User: The target is a nuclear transport factor 2 family protein from Flavobacteriaceae: MSYKDLVTDFLYSEYYKDKSVFKDFVHPKLELNWNSSDGFLKLDFDGFFEMVQNMGKTFVALTPEFSHIFAENNKVCVRFTYHVETLEHEESLPLAHFMSIWEVEDEKIRKGFLMSHAADDSVDNIFSYIEN

The starting binder is an antibody Fv: VH: QVQLQQSDAELVKPGASVKISCKASGYTGTVFPMHWAKQKPEQGLEWIGYIVIDVDYIKYNEKFKGKATLTADKSSSTAYMQLNSLTSEDSAVYFCKRGALRHWGQGTTLTVSS VL: DIQMTQSPASLSVSVGETVTITCRASENIGDFLAWYQQKQGKSPQLLVYAADKLADGVPSRFSGSGSGTQYSLKINSLQSEDFGSYYCQHYRRYPYTFGGGTRLEIK

Modelled complex:
């Protein structure tokens, strides 16, 4: 499995709902650096799982929509939008937009460097995340 | 007001292949996986897998790898499931559904008979 | 894979009775559980999600409960339109497996 495939499978997986899935993809020594509009977070393995589990309690599913994905050696760059399926709405909604770099070690996510902001549903912003 | 329209019932011989379609209409441009399920009388429902129509990302139930092949046509918002090497065990109603839990298609009955 | 064991397989009951259907998961599914109703010749329709939340338009005589590995669907004061088949499904992680179903018939 290529580094790009592993990160793709991770982002499509149920890591936010199930710890066994999280452990399949995430290295025990994870370092995650996440800059969002709410500030900076530095998370380890346990901190990252607790955060995504808490965020995901009301989700049925997340589905990423990639504008760009490429790898150089063990570093995978992904620009994407997460769409969230809930049961309060008839359709999924964009949740957040990401620019991210993931580093793979021992066939698991060892490091992450994320910049994100909450989804802006303007037509121009949404279409910038769709590869044509 | 998502509507899913599946292709008509099929009667086929053992060893053949069949391709069932599921067209989404009323779709408003968000990203969902299209899921597939099999229902046999007296054996209940089984989840087959999903495809995200806008990209070629596919997840299979391991039980259906090699039996089912999922494809999609983004321009027509149509998902397809091909079933290969048909036997009587493949006789069932097959459903598509948009999203993990709701918006089921009407079902496509497949009968495999010599 | 997470396995769902649903019971009973069938029930013959009268209008006005109260029915309980159960599902047991082979491991903790964290309340990621749905219940469906399927009337003869129709597609399944979502009744309950997140173990205990009613889908829109579902009558209050339906209720879901449970946690961990044990879940139940209860139908109070059965109505004639409630006869049909019922299924649980977990959506914790793929594959999203179903219980074996419960056929609810008029006595």
């Amino acid at each position: 499995m290529s580094y790009k495939d592993l990160v793709t499978d991770f982002l499509y997986s149920e890591y936010y709902k199930d710890k066994s899935v999280f452990k399949d993809f995430v290295h025990p020594k994870l370092e995650l650096n996440w800059n969002s509009s709410d500030g900076f977070l530095k998370l380890d393995f346990d901190g990252f799982f607790e955060m995504v589990q808490n965020m995901g309690k009301t989700f049925v599913a997340l589905t990423p929509e990639f504008s760009h994905i490429f790898a150089e050696n063990n570093k995978v760059c992904v620009r994407f939008t997460y769409h969230v399926e809930t049961l309060e709405h008839e359709e999924s909604l964009p949740l957040a937009h990401f620019m991210s770099i993931w580093e793979v070690e021992d066939e698991k996510i060892r490091k992450g460097f994320l910049m994100s902001h909450a989804a802006d549903d303007s037509v121009d912003n949404i279409f910038s995340y769709i590869e044509n | 007001q998502v509507q899913l329209q599946q292709s008509d019932a099929e009667l086929v011989k053992p060893g053949a292949s069949v391709k069932i379609s599921c067209k989404a209409s009323g779709y408003t441009g968000t990203v969902f996986p299209m899921h597939w399920a099999k229902q046999k009388p007296e054996q209940g429902l089984e989840w087959i897998g999903y495809i995200v129509i806008d990209v070629d990302y596919i997840k299979y139930n391991e039980k259906f790898k090699g039996k089912a092949t999922l494809t999609a046509d983004k321009s027509s918002s149509t998902a397809y499931m091909q079933l290969n090497s048909l036997t009587s065990e493949d006789s069932a109603v097959y459903f598509c559904k948009r999203g993990a839990l709701r918006h089921w298609g009407q079902g496509t009955t497949l009968t495999v008979s010599s | 894979d997470i396995q769902m064991t649903q019971s009973p397989a069938s029930l013959s009951v009268s209008v006005g009775e109260t029915v309980t259907i159960t599902c047991r998961a082979s491991e903790n599914i964290g309340d990621f559980l749905a219940w469906y109703q399927q009337k003869q010749g129709k597609s399944p329709q979502l009744l309950v999600y997140a173990a205990d939340k009613l889908a829109d338009g579902v009558p209050s005589r339906f209720s879901g409960s449970g946690s961990g590995t044990q879940y139940s669907l209860k139908i109070n004061s059965l109505q004639s339109e409630d006869f049909g088949s019922y299924y649980c499904q977990h959506y914790r992680r793929y594959p999203y497996t179903f219980g074996g179903g419960t056929r609810l018939e008029i006595k």

How does it sit?

Model: Every structure and outcome here is computed, with no laboratory measurement behind it. HC and LC mark the binder's heavy and light chains, each numbered sequentially.

HC CDR1 lies against target Glu65, His83 and Ser92, while HC CDR2 reaches target Thr8, Asp9, Tyr12 and Thr63. HC CDR3 follows the target from Glu85 to Glu90, where the LC framework also touches target Leu87. LC CDR1 and CDR3 meet the charged target loop carrying Glu14, Lys17 and Asp18.

User: Would the LC p.Phe32Tyr, LC p.Arg92Asn mutant be predicted to bind better or worse than the start?

Model: Neither; about the same. The added hydroxyl of LC Tyr32 hydrogen-bonds to the target's Gly56 backbone. LC Asn92 still touches target Asp18 but gives up arginine's salt bridge there and its contacts with target Lys17. Gains and losses may cancel. The start remains the incumbent, the best design so far.

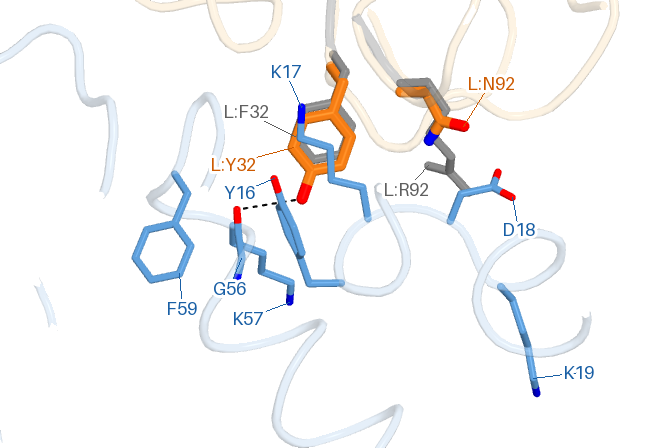
LC p.Phe32Tyr and p.Arg92Asn near target Lys17, Asp18 and Gly56, with old side chains gray, new ones orange and target residues blue. Here and below, any dashes link polar atoms that lie close in one sampled model; only those that persist from model to model count as bonds in the text.

User: Should I expect HC p.Asp56Gly with LC p.Phe32Tyr to boost binding?

Model: No, expect no change. HC position 56 makes no consistent contact either way, and LC Tyr32 simply rests against target Lys17 as phenylalanine does.

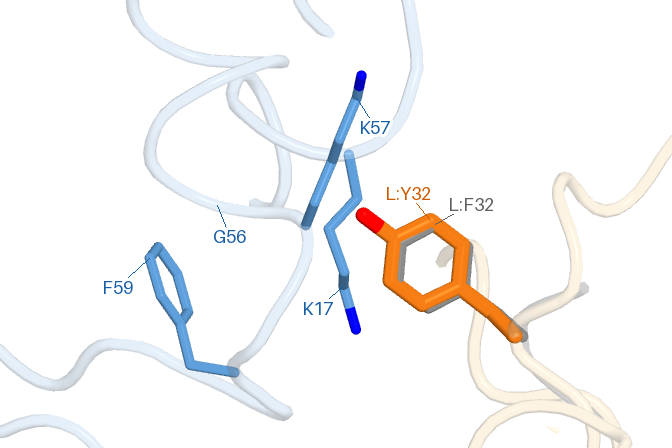
LC p.Phe32Tyr beside target Lys17 and Gly56.

User: Rate HC p.Val55Asp with LC p.Arg92Asn for binding.

Model: Beneficial, the prediction says. In CDR2, HC Val55 only grazes target Tyr12, whereas aspartate hydrogen-bonds to it, a natural pairing of carboxylate and tyrosine. LC Asn92 again sacrifices the salt bridge, while LC Tyr94 and Tyr96 gain bonds to target Glu14. Those LC changes also occur in the first mutant, which points toward HC Asp55 without isolating it. Both mutations enter the incumbent.

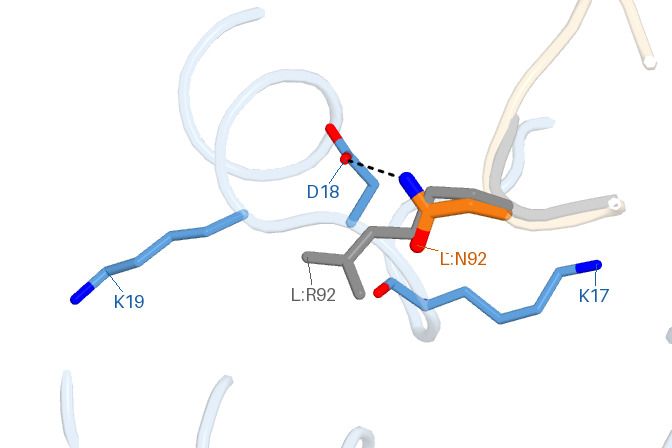
LC p.Arg92Asn beside target Lys17, Asp18 and Lys19.

User: Characterise the binding outcome of HC p.Arg102Pro with LC p.Tyr49Lys.

Model: Unchanged binding is predicted. Proline cannot donate HC Arg102's hydrogen bonds to the target backbone at Leu87 and His89, and leans on target Glu90 instead. In the framework, LC Lys49 adds a bond to the target's Leu87 backbone, perhaps compensating. Neither mutation is kept.

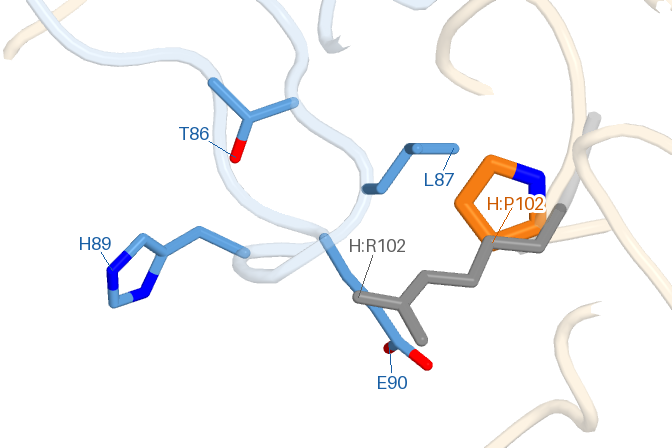
HC p.Arg102Pro near target Leu87, His89 and Glu90.

User: Up, down, or flat: binding after HC p.Val52Ala and p.Tyr57Glu?

Model: Sharply down, as modelled. HC Tyr57 lies against target Thr8 and Tyr12 and hydrogen-bonds to target Asp9. Glutamate keeps only the Tyr12 contact and brings a negative charge close to that aspartate, probably repelling it. The smaller HC Ala52 touches target Tyr12 in place of Thr63, which may contribute.

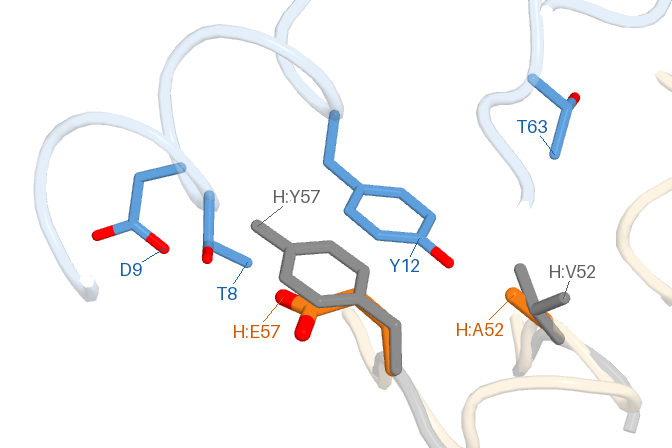
HC p.Val52Ala and p.Tyr57Glu among target Thr8, Asp9, Tyr12 and Thr63.

User: Would the HC p.Val31Pro, HC p.Leu101Ser mutant bind better or worse than the incumbent?

Model: Worse, by prediction. HC Pro31 preserves valine's packing but, with no amide hydrogen, lacks its backbone bond to target Ser92. HC Ser101 gives up leucine's hydrophobic contact with target Val60, and neighbouring bonds to the target backbone at His89 and Glu90 disappear. Either mutation could be responsible.

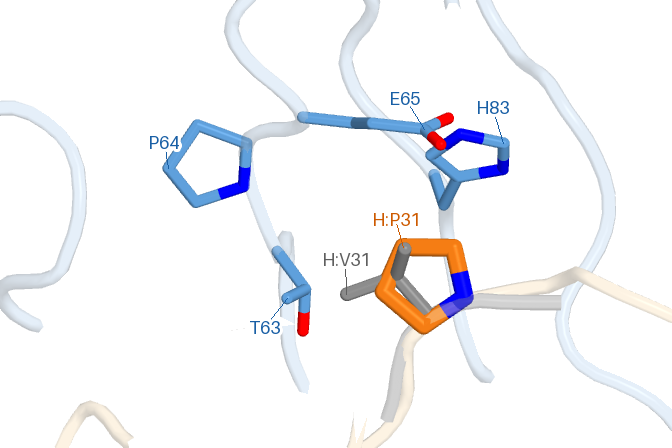
HC p.Val31Pro beside target Thr63, Glu65 and His83.

User: Should I expect a boost from HC p.Pro33Arg, HC p.Arg102Lys and LC p.Phe32Tyr?

Model: No, expect similar binding. Where proline skims target Thr63, HC Arg33 bonds to it and to the target backbone at Tyr12 and Leu62. LC Tyr32 reaches target Gly56, and HC Lys102 trades arginine's bonds for a salt bridge with target Glu90. HC CDR1 shifts its contacts from target Ser92 to Glu91. These exchanges apparently balance, and the incumbent stands.

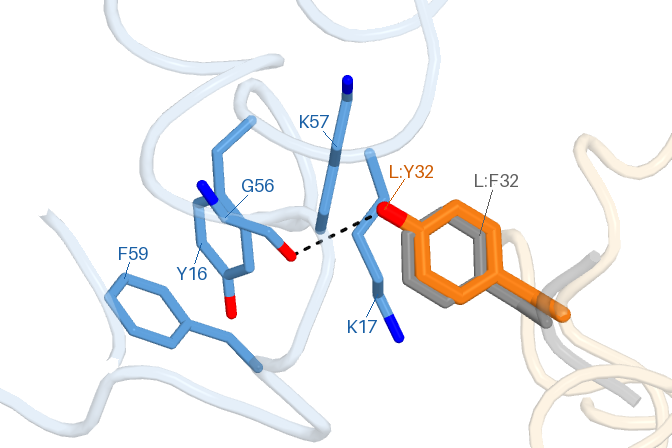
LC p.Phe32Tyr near target Lys17, Gly56 and Lys57.

User: Rate HC p.Pro33Lys with LC p.Gly30Asn and LC p.Phe32Tyr.

Model: Most likely beneficial to predicted binding. HC Lys33 extends beyond proline's reach, lying along target Thr63 and bonding to the target's Leu62 backbone. LC Asn30 bonds to the target's Lys17 backbone, where glycine has no lasting contact, and LC Tyr32 to that of Gly56. HC CDR1 again swaps target Ser92 for Glu91.

Pairing polar side chains with exposed backbone plausibly helps. LC Tyr32 brings no net gain in earlier combinations, so its partners may matter more, though none is isolated. All three join the incumbent.

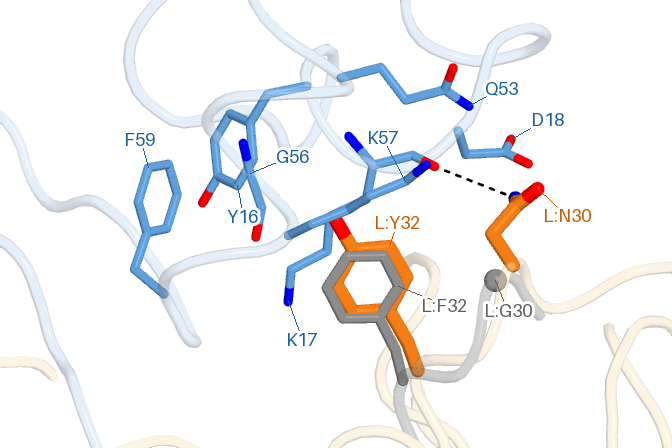
LC p.Gly30Asn and p.Phe32Tyr near target Lys17, Gln53 and Gly56.

User: Characterise binding after LC p.Tyr32Arg and p.Tyr94Gly.

Model: Impaired binding is expected. LC Arg32 keeps the bond to target Gly56 and adds one to the target's Lys17 backbone, but puts a positive charge beside that lysine. LC Gly94 offers target Glu14 a backbone bond in place of ring packing. Contacts from HC Arg102 and LC Leu46 to target Leu87 also loosen. Lost packing may outweigh the new bonds.

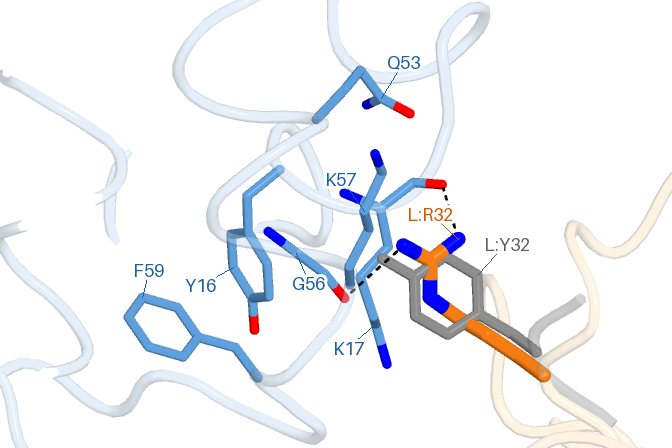
LC p.Tyr32Arg beside target Lys17, Gly56 and Lys57.

User: Up, down, or flat after HC p.Asp55Tyr, p.Tyr57Arg and p.Gly99Ala?

Model: Predicted binding is far down. HC Tyr55 abandons aspartate's bond to target Tyr12 for target Glu65. HC Arg57 forms a salt bridge with target Asp9 but loses tyrosine's contact with target Thr8. HC Ala99 presses closer to target Glu85, and HC Lys33 loses its bond to target Leu62. A disturbed fit around target Tyr12 is one plausible cause.

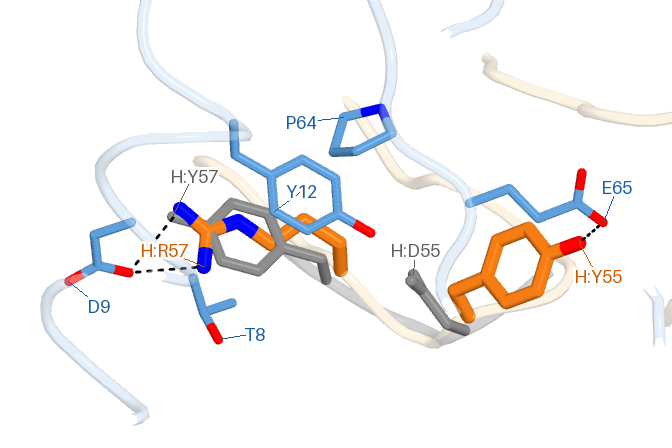
HC p.Asp55Tyr and p.Tyr57Arg among target Asp9, Tyr12 and Glu65.

User: Would HC p.Thr28Ile with LC p.Tyr94Arg bind better or worse than the incumbent?

Model: Worse, as computed. HC Thr28 hydrogen-bonds to target Glu91 through both backbone and hydroxyl, while nonpolar isoleucine merely brushes it. LC Arg94 adds a salt bridge to target Glu14, but packing on target Leu87 thins. The charge pair seems insufficient to cover the losses.

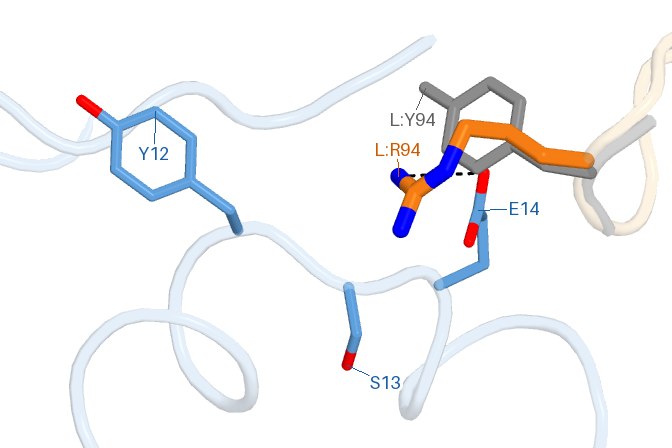
LC p.Tyr94Arg beside target Tyr12, Ser13 and Glu14.

User: Should I expect HC p.Asp55Trp with LC p.Tyr91Arg to boost binding?

Model: No, expect a decline. HC Trp55 replaces the hydrogen bond to target Tyr12 with packing against target Tyr12 and Phe66. LC Arg91 retains its backbone bond to target Lys17, but loses tyrosine's contact with target Val60 and sets a like charge near the lysine. Both changes could cost something.

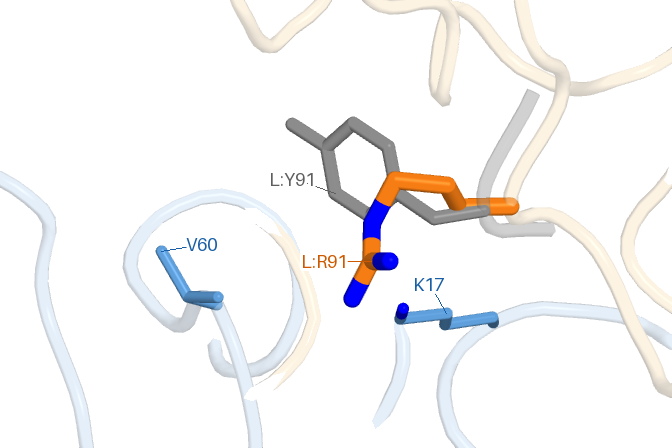
LC p.Tyr91Arg near target Lys17 and Val60.

User: Rate HC p.Lys33Gly with HC p.Leu101Phe.

Model: Very harmful, on the prediction. Glycine removes HC Lys33's hold on target Leu62 and Thr63 and may make the loop floppier. HC Phe101 still meets target Val60, but HC Arg102 and LC Leu46 stop packing against target Leu87, possibly because of the ring's bulk. The two effects cannot be separated.

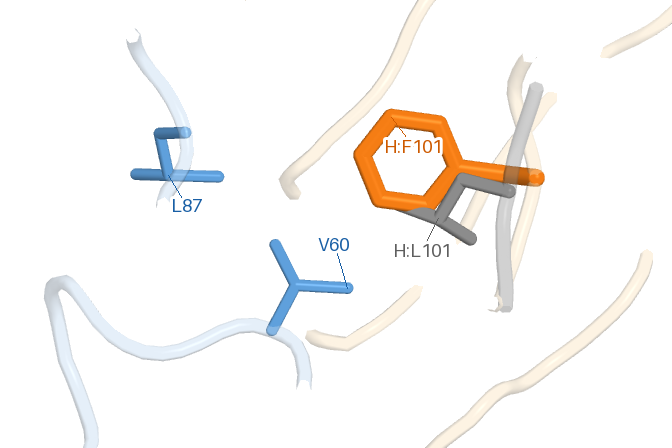
HC p.Leu101Phe beside target Val60 and Leu87.

User: Characterise the outcome of HC p.Tyr57Val, HC p.Arg98His and LC p.Asn30Trp.

Model: Greatly impaired binding is predicted. The short HC Val57 touches target Tyr12 but no longer reaches Thr8 or Asp9 on the same helix. LC Trp30 forfeits asparagine's bond to target Lys17. HC His98 gains a bond to the target's Glu90 backbone, which arginine hardly contacts, but that seems poor compensation.

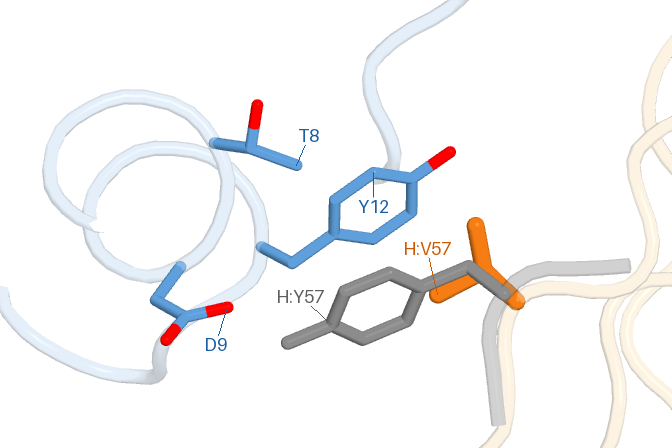
HC p.Tyr57Val near target Thr8, Asp9 and Tyr12.

User: Up, down, or flat: binding after HC p.Tyr27Asp and p.Tyr57Arg?

Model: Down, in the model. HC Asp27 keeps tyrosine's contact with target Glu91 and adds a backbone bond, but puts acid beside acid, and HC Thr28 loses its bonds there. HC Arg57 again pairs with target Asp9 while leaving target Thr8, suggesting that opposite charge may not replace the ring's fit.

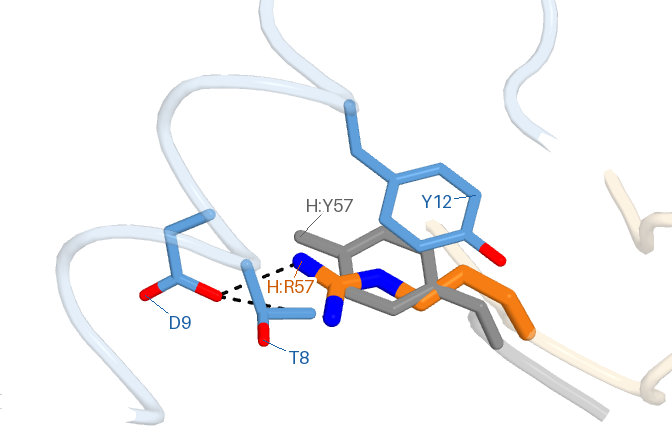
HC p.Tyr57Arg beside target Thr8, Asp9 and Tyr12.

User: Which design comes out best overall?

Model: The incumbent carrying HC p.Pro33Lys and p.Val55Asp with LC p.Gly30Asn, p.Phe32Tyr and p.Arg92Asn. It is predicted to bind better than the start, with a confidently modelled interface.

Its sequence is: VH: QVQLQQSDAELVKPGASVKISCKASGYTGTVFKMHWAKQKPEQGLEWIGYIVIDDDYIKYNEKFKGKATLTADKSSSTAYMQLNSLTSEDSAVYFCKRGALRHWGQGTTLTVSS VL: DIQMTQSPASLSVSVGETVTITCRASENINDYLAWYQQKQGKSPQLLVYAADKLADGVPSRFSGSGSGTQYSLKINSLQSEDFGSYYCQHYNRYPYTFGGGTRLEIK

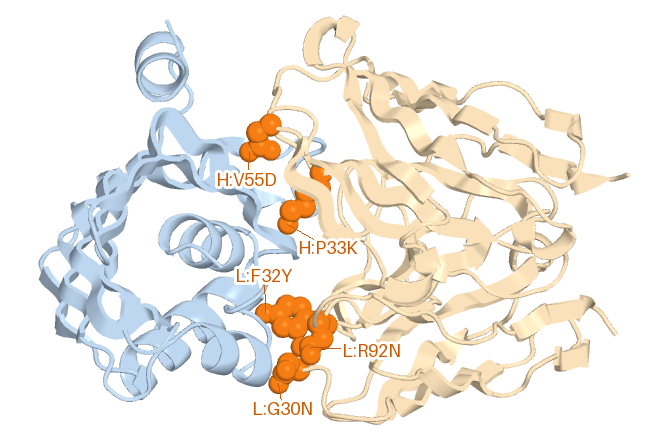
The final complex, with the target pale blue, the binder pale orange and side chains that differ from the start as orange spheres.

User: What does this target want from a binder?

Model: The predictions favor aromatic packing combined with well-placed hydrogen bonds, although each preference is inferred from grouped mutations. The clearest is HC Tyr57 against the target helix at Thr8, Asp9 and Tyr12: every mutant replacing it fares worse. Nearby, HC Asp55 is favored over bulky aromatics.

They also favor polar side chains that reach target backbone: HC Lys33 to Leu62, LC Asn30 to Lys17 and LC Tyr32 to Gly56. HC Leu101 and LC Tyr91 supply nonpolar cover for target Val60, LC Tyr94 lays a ring against target Glu14, and HC Thr28 offers a hydroxyl to target Glu91.

The predictions disfavor new acids beside target Asp9 or Glu91, arginine at LC 32 or 91 beside target Lys17, and cutting contacting side chains back to glycine. An added salt bridge is no guarantee, since none of the mutants gaining one improves predicted binding.